Fitting a Minibinder to a Group II Intron Maturase Domain

How does a small protein cover a greasy patch without burying the charges around it unpaired? That is the problem posed by our target, a bacterial group II intron maturase-specific domain-containing protein. Its helices display aliphatic and aromatic side chains, bordered by glutamates and arginines.

The target sequence: MTGSSLADLAREINPIVRGWIGYYGRFYPSELVKSLKRINHYLMRWAMQKYKRLRRRRMRAWDGLGKAARLYPGLFAHWKLVRP

The starting minibinder, 76 residues long: MSEEERRAIERGKRLMLEDPERARELLRRVAETGSKATFKRVMKRLQEFVKEHPSPEHYRILREFLEAYIEKKRRQ

Structure prediction before any mutation:
Amino acid sequence: MTGSSLADLAREINPIVRGWIGYYGRFYPSELVKSLKRINHYLMRWAMQKYKRLRRRRMRAWDGLGKAARLYPGLFAHWKLVRP
Amino acid sequence: MSEEERRAIERGKRLMLEDPERARELLRRVAETGSKATFKRVMKRLQEFVKEHPSPEHYRILREFLEAYIEKKRRQ
Repeated sequence: MTGSSLADLAREINPIVRGWIGYYGRFYPSELVKSLKRINHYLMRWAMQKYKRLRRRRMRAWDGLGKAARLYPGLFAHWKLVRP
Repeated sequence: MSEEERRAIERGKRLMLEDPERARELLRRVAETGSKATFKRVMKRLQEFVKEHPSPEHYRILREFLEAYIEKKRRQ
């Protein structure tokens, strides 16, 4: 398979994001939610670039990401708080 | 921990406190050009700094560092 997968990215960033949720959720909850939503936008853009069938198809990329989050809600640590 | 590593950590802390915009620029460069190992090491230190010095600005710098890394990996 070419390139990094979303699962590979999840393994890299989840420990970082878990720390953020555990530490910053007490003091900056609105900033945390904004940041987690931005991560979802980066993930959507990731899908649009990495998969030929999703290029320039923003709505389909969002739909696919949302389905992945419903099927695998623990894939990314932040999806329990902010699902795409 | 080596003396060189300790000095680098202290320089990073001082930069974050005294010139956060320059810290942002250096962190972006680390995310864009550094190895994965370098990114992980710097991210760990930055997270520890933000725990010791919590502020909205420091949190935003930490977030931007992660976002720059994700963007670099997206391009590759």

The binder meets this surface with helices 3 and 4. Its F39, M43, L62, L66 and I70 cover a strip formed by target L9, I13, I16, W20, Y24 and Y42, while its K36, Y69 and K73 gather around target E12. Every structure and outcome here is computed, not measured. We compare each mutant with the baseline, the best design so far, and keep its substitutions only if it improves on that design.

Is K51I+E67D worse at binding than the baseline?

Prediction: Yes, worse. In the baseline, K51 on helix 3 rests against target Y23 and shares a backbone hydrogen bond with it, while E67 on helix 4 lies against target Y42. Isoleucine is branched and aspartate is short, so either may fit less well, but the mutant has no reliable pose to tell us.

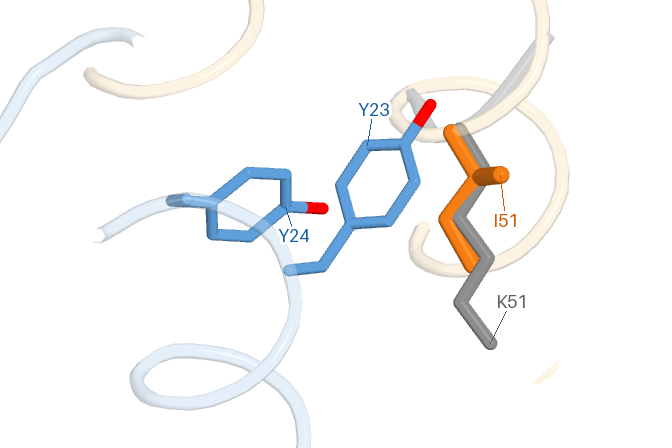
K51I overlaid on the earlier pose near target Y23 and Y24, with the old side chain gray, the new one orange and target residues blue. Dashes in these pictures mark polar contacts in a single prediction; the discussion ignores those that don't recur across predictions.

Give a verdict on L66Y: tighter, looser, or the same binding?

Prediction: Much looser. L66 sits midway along helix 4, nestled against target I13, I16 and W20. The tyrosine mutant cannot be placed with confidence. A reasonable inference is that this oily hollow has no partner for a hydroxyl group, or no room for one at the tip of a ring.

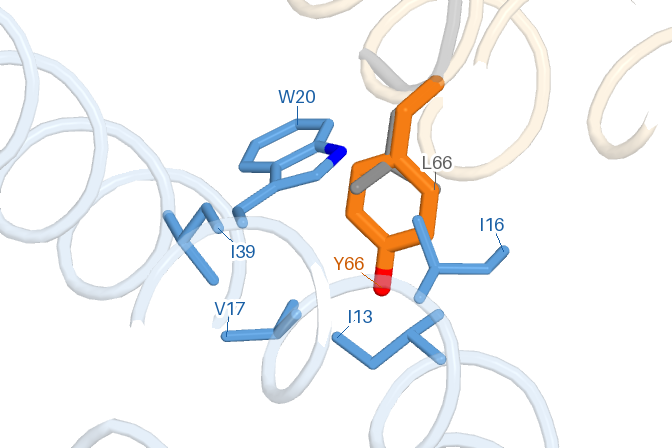
L66Y overlaid on the earlier pose, among target I13, I16, W20 and I39.

Is K51E+I70V an upgrade?

Prediction: No, a large downgrade. The first substitution reverses the charge beside target Y23. The second trims a carbon from a helix 4 side chain that touches target L9, I13 and Y42. Either could be costly, and no dependable pose emerges to help divide the blame.

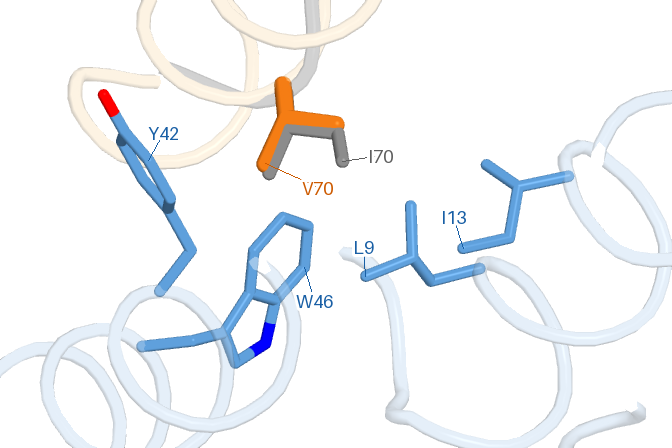
I70V overlaid on the earlier pose, near target L9, I13, Y42 and W46.

Is the Y59F+L66R version a better binder than the baseline?

Prediction: No, a poorer one. Y59, early in helix 4, leans on target Y24 and here loses only its hydroxyl. Arginine at 66 brings a charge to the hydrophobic center, where shedding water is expensive. That makes it the likelier culprit, although the pose is uncertain and the substitutions come together.

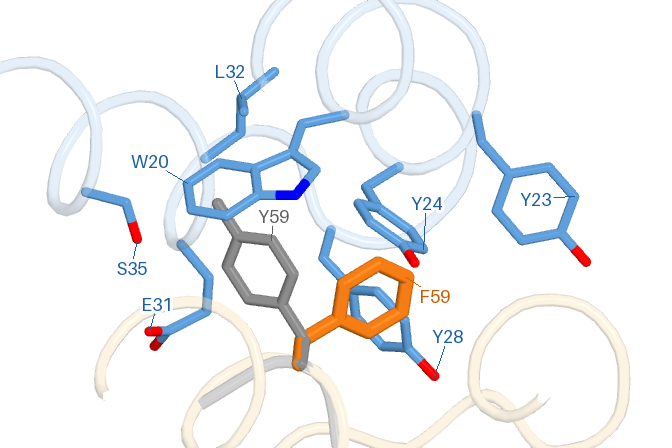
Y59F overlaid on the earlier pose, near target W20, Y24, Y28 and L32.

Does L66V bind worse than the baseline?

Prediction: Yes, worse. Valine is nonpolar too, but it is shorter than leucine and less comfortable in a helix. It may fall short of target I13, I16 and W20, though we have no trustworthy structure to check. Being greasy is apparently not enough here.

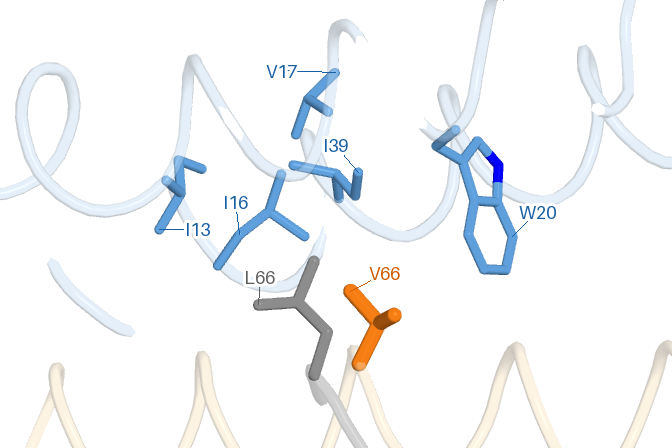
L66V with target I13, I16, W20 and I39.

What is your verdict on Y69V: tighter, looser, or the same?

Prediction: Looser. Y69 on helix 4 makes a hydrogen bond to target E12, which a valine side chain cannot do. The mutant's placement is unresolved, but losing that bond, or the ring that positions it, plausibly explains the decline.

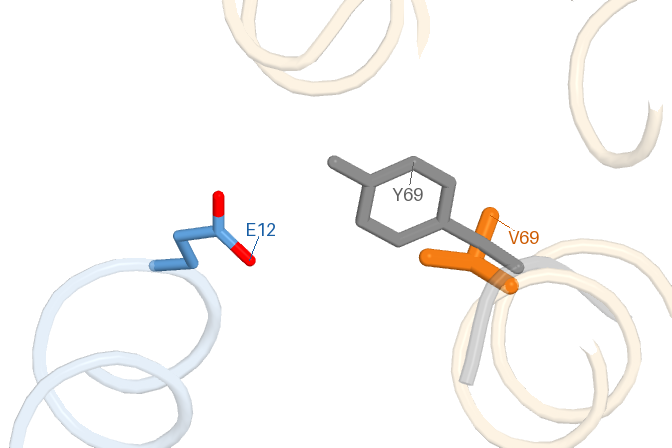
Y69V beside target E12.

Is Y69K an upgrade?

Prediction: No, a downgrade. Lysine could in principle replace the hydrogen bond to target E12 with a salt bridge, yet no convincing complex forms. Binder K36 and K73 already pair with that glutamate, so another positive charge may simply crowd them while giving up the tyrosine's fit.

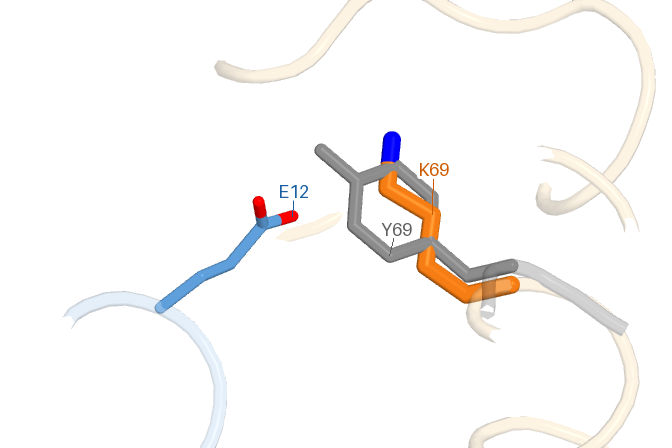
Y69K beside target E12.

Does Q76E make a better binder than the baseline?

Prediction: No, they are on par. Q76, in the loop that ends the binder, only grazes target K50. Glutamate gains a backbone hydrogen bond to that lysine, but a bond at a flexible chain end competes with water and is probably worth little. We keep the glutamine.

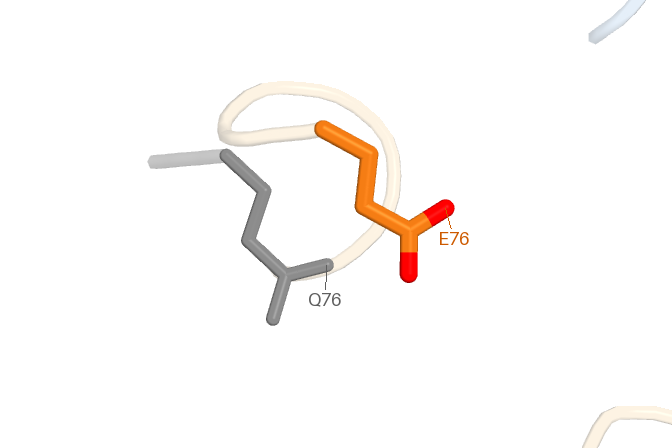
Q76E, with no target residue near enough to be drawn.

Is K36Q+Y59R worse at binding than the baseline?

Prediction: Yes, worse. Glutamine on helix 3 cannot keep the salt bridge from K36 to target E12, and arginine places a charge where Y59 meets the ring of target Y24. Both are plausible costs, and the modelled complex is too uncertain to distinguish them.

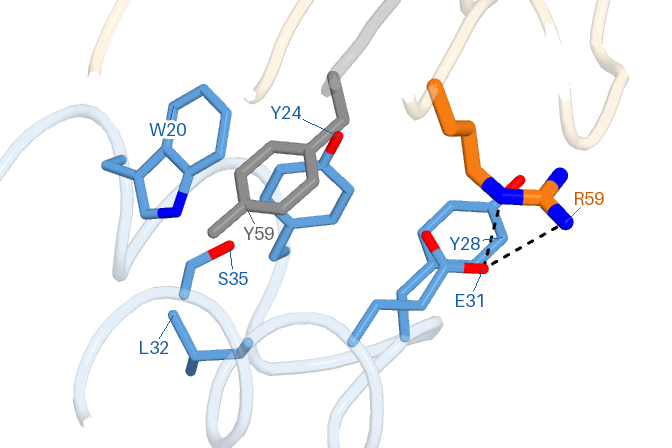
Y59R near target W20, Y24, E31 and L32.

Give a verdict on F39M+L66F: tighter, looser, or the same?

Prediction: About the same. F39 on helix 3 touches target I16, whereas methionine finds no lasting partner. Phenylalanine at 66 keeps target I16 and W20 and trades I13 for I39. Elsewhere, binder Q47 gains a hydrogen bond to the backbone of target I16, and binder R63 a salt bridge to target E31, while K36 loses its bridge to target E12 and R74 its packing against target Q49.

Gains and losses seem to cancel, and the baseline stands. Notice that a ring can fit at 66, at least alongside F39M, which points to the hydroxyl as tyrosine's problem.

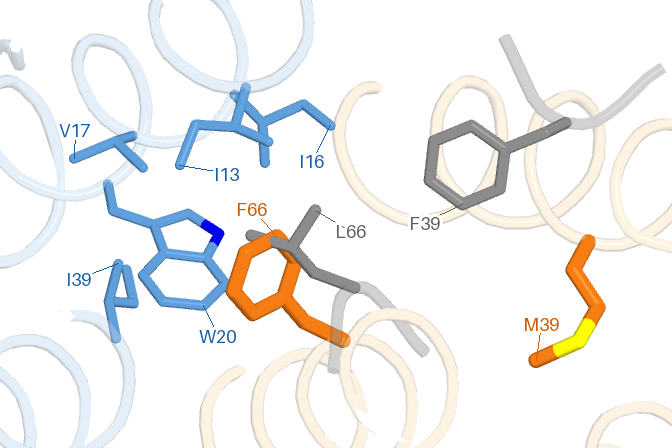
L66F and F39M with target I13, I16, W20 and I39.

Is L62Y an upgrade?

Prediction: No, a downgrade. L62 on helix 4 tucks against target W20 and Y24. Aromatic neighbors do not guarantee room for another ring, and tyrosine may be too bulky or too polar here. Without a credible pose, that remains an inference.

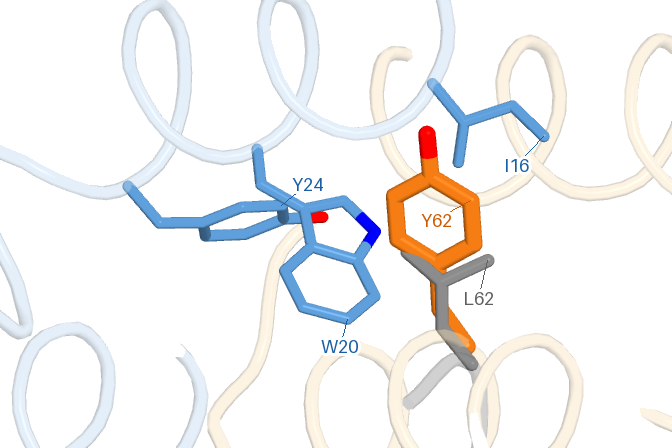
L62Y with target I16, W20 and Y24.

Is the E67R version a better binder than the baseline?

Prediction: No, they are on par. Glutamate and arginine both lie against target Y42. Since reversing the charge changes so little, the contact probably depends on the carbon stem that both possess. The baseline retains E67.

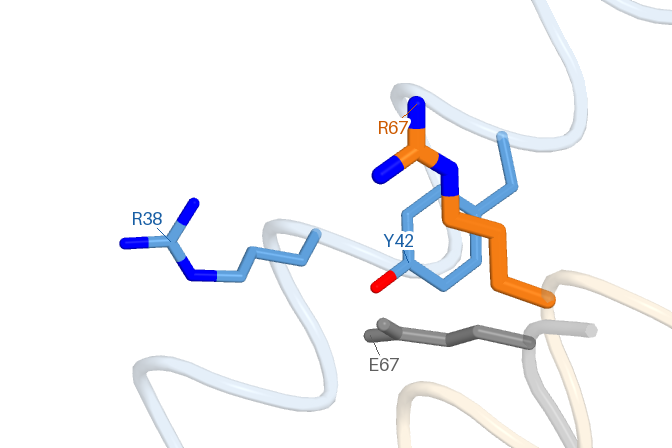
E67R with target R38 and Y42.

Does K36R bind worse than the baseline?

Prediction: No, they are comparable. Arginine preserves both the packing and the salt bridge with target E12. Either positive side chain seems able to serve this glutamate, so the lysine stays.

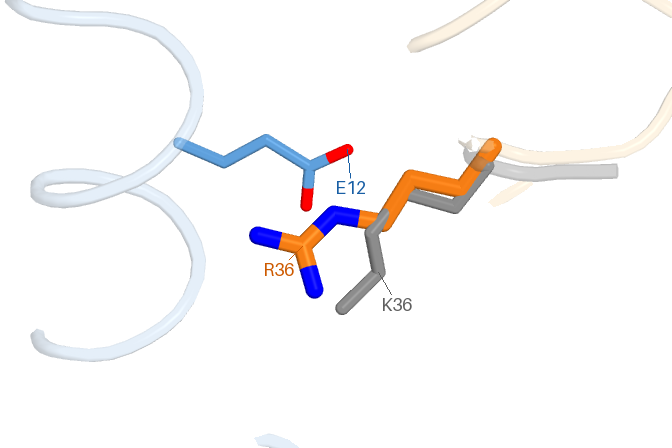
K36R beside target E12.

What is your verdict on Y59L+K73H: tighter, looser, or the same?

Prediction: Much tighter. Where tyrosine touches only target Y24, leucine settles among target W20, Y24, E31, L32 and S35, with a backbone hydrogen bond to Y24. Binder P54 now meets target Y24 too, and binder Q47 rests on target I16 and hydrogen-bonds to its backbone. Meanwhile, near the end of helix 4, histidine gives up the salt bridge from K73 to target E12 and holds no steady contact.

The contacts suggest that the smaller leucine lets the binder seat more closely, though this pair alone cannot assign the credit. Both substitutions enter the baseline.

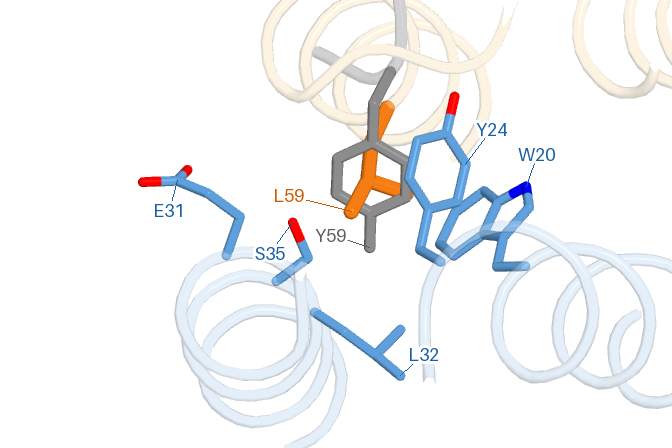
Y59L among target W20, Y24, E31, L32 and S35.

Is M43Q an upgrade?

Prediction: Yes, an upgrade. Glutamine on helix 3 keeps methionine's contact with target I16. The difference appears one turn away, where binder Q47 gains a hydrogen bond to target W20 and packs against target Y23. The benefit may therefore be indirect, with Q43 helping its neighbor into position. We carry it forward.

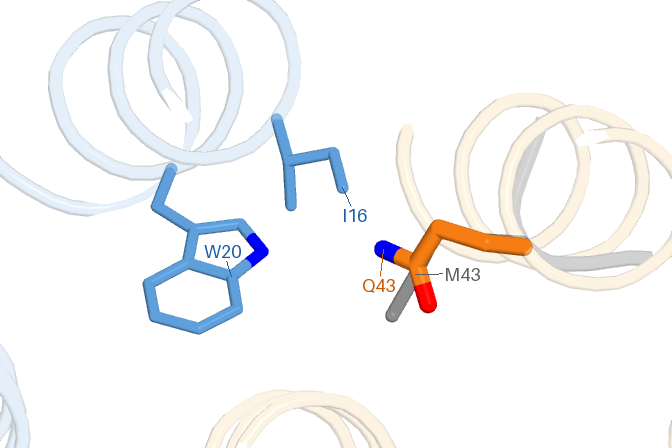
M43Q with target I16 and W20.

Does H73K make a better binder than the baseline?

Prediction: Yes, a better one. Histidine merely brushes target W46. The restored lysine reaches target L9, forms a salt bridge with target E12 and makes a backbone hydrogen bond to target K50, although binder K40 loses touch with E12. Length and a dependable charge probably both help, and K73 joins the baseline. This reversal also implies that Y59L drives the earlier gain in spite of K73H.

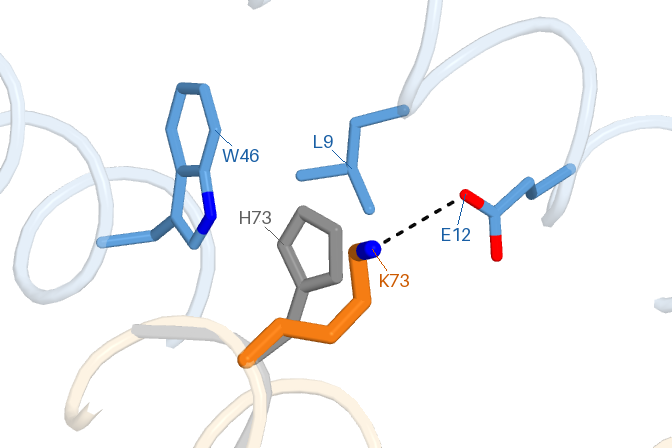
H73K with target L9, E12 and W46.

Is V50L worse at binding than the baseline?

Prediction: Yes, worse. V50 on helix 3 sits against target Y24, but the longer leucine keeps no stable contact. Target Y24 also loses its packing with binder P54 and its backbone hydrogen bond with L59, and binder Q47 stops packing against target I16. One extra carbon appears to disturb the whole neighborhood, so valine stays.

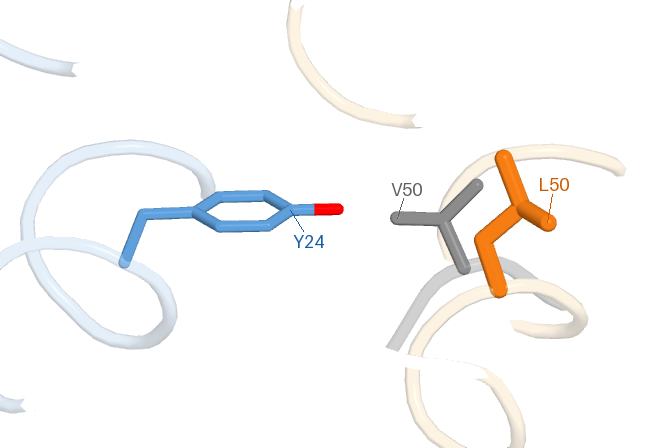
V50L beside target Y24.

The best design overall is thus the starting binder with M43Q+Y59L. It has a confidently modelled interface and is predicted to bind far better than the start.

Its sequence: MSEEERRAIERGKRLMLEDPERARELLRRVAETGSKATFKRVQKRLQEFVKEHPSPEHLRILREFLEAYIEKKRRQ

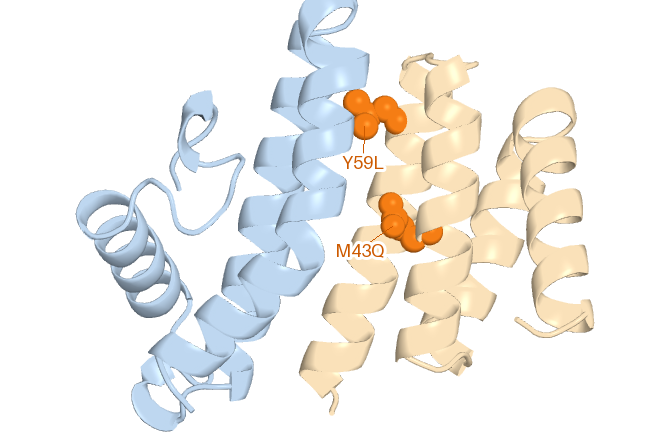
The final complex, with the target pale blue, the binder pale orange and side chains that differ from the start as orange spheres.

So what does this target want? The predictions favor a snug nonpolar core, with binder leucines at 59, 62 and 66 around target W20, a compact valine at 50 against target Y24, and isoleucine retained at 70 beside target Y42 and W46. Alongside that core they favor glutamines at 43 and 47, both touching target I16, with Q47 supplying hydrogen bonds. Around target E12 they favor lysine or arginine at 36, tyrosine at 69 and lysine at 73. Binder positions 67 and 76 appear tolerant of a change in charge.

The predictions argue against tyrosine at 59, 62 or 66, a shorter side chain at 66 and a longer one at 50. On the weaker evidence of paired substitutions, they also discourage arginine in the core and replacing binder K51. At this site, a side chain that fits is expected to do more than one that is merely larger or greasier.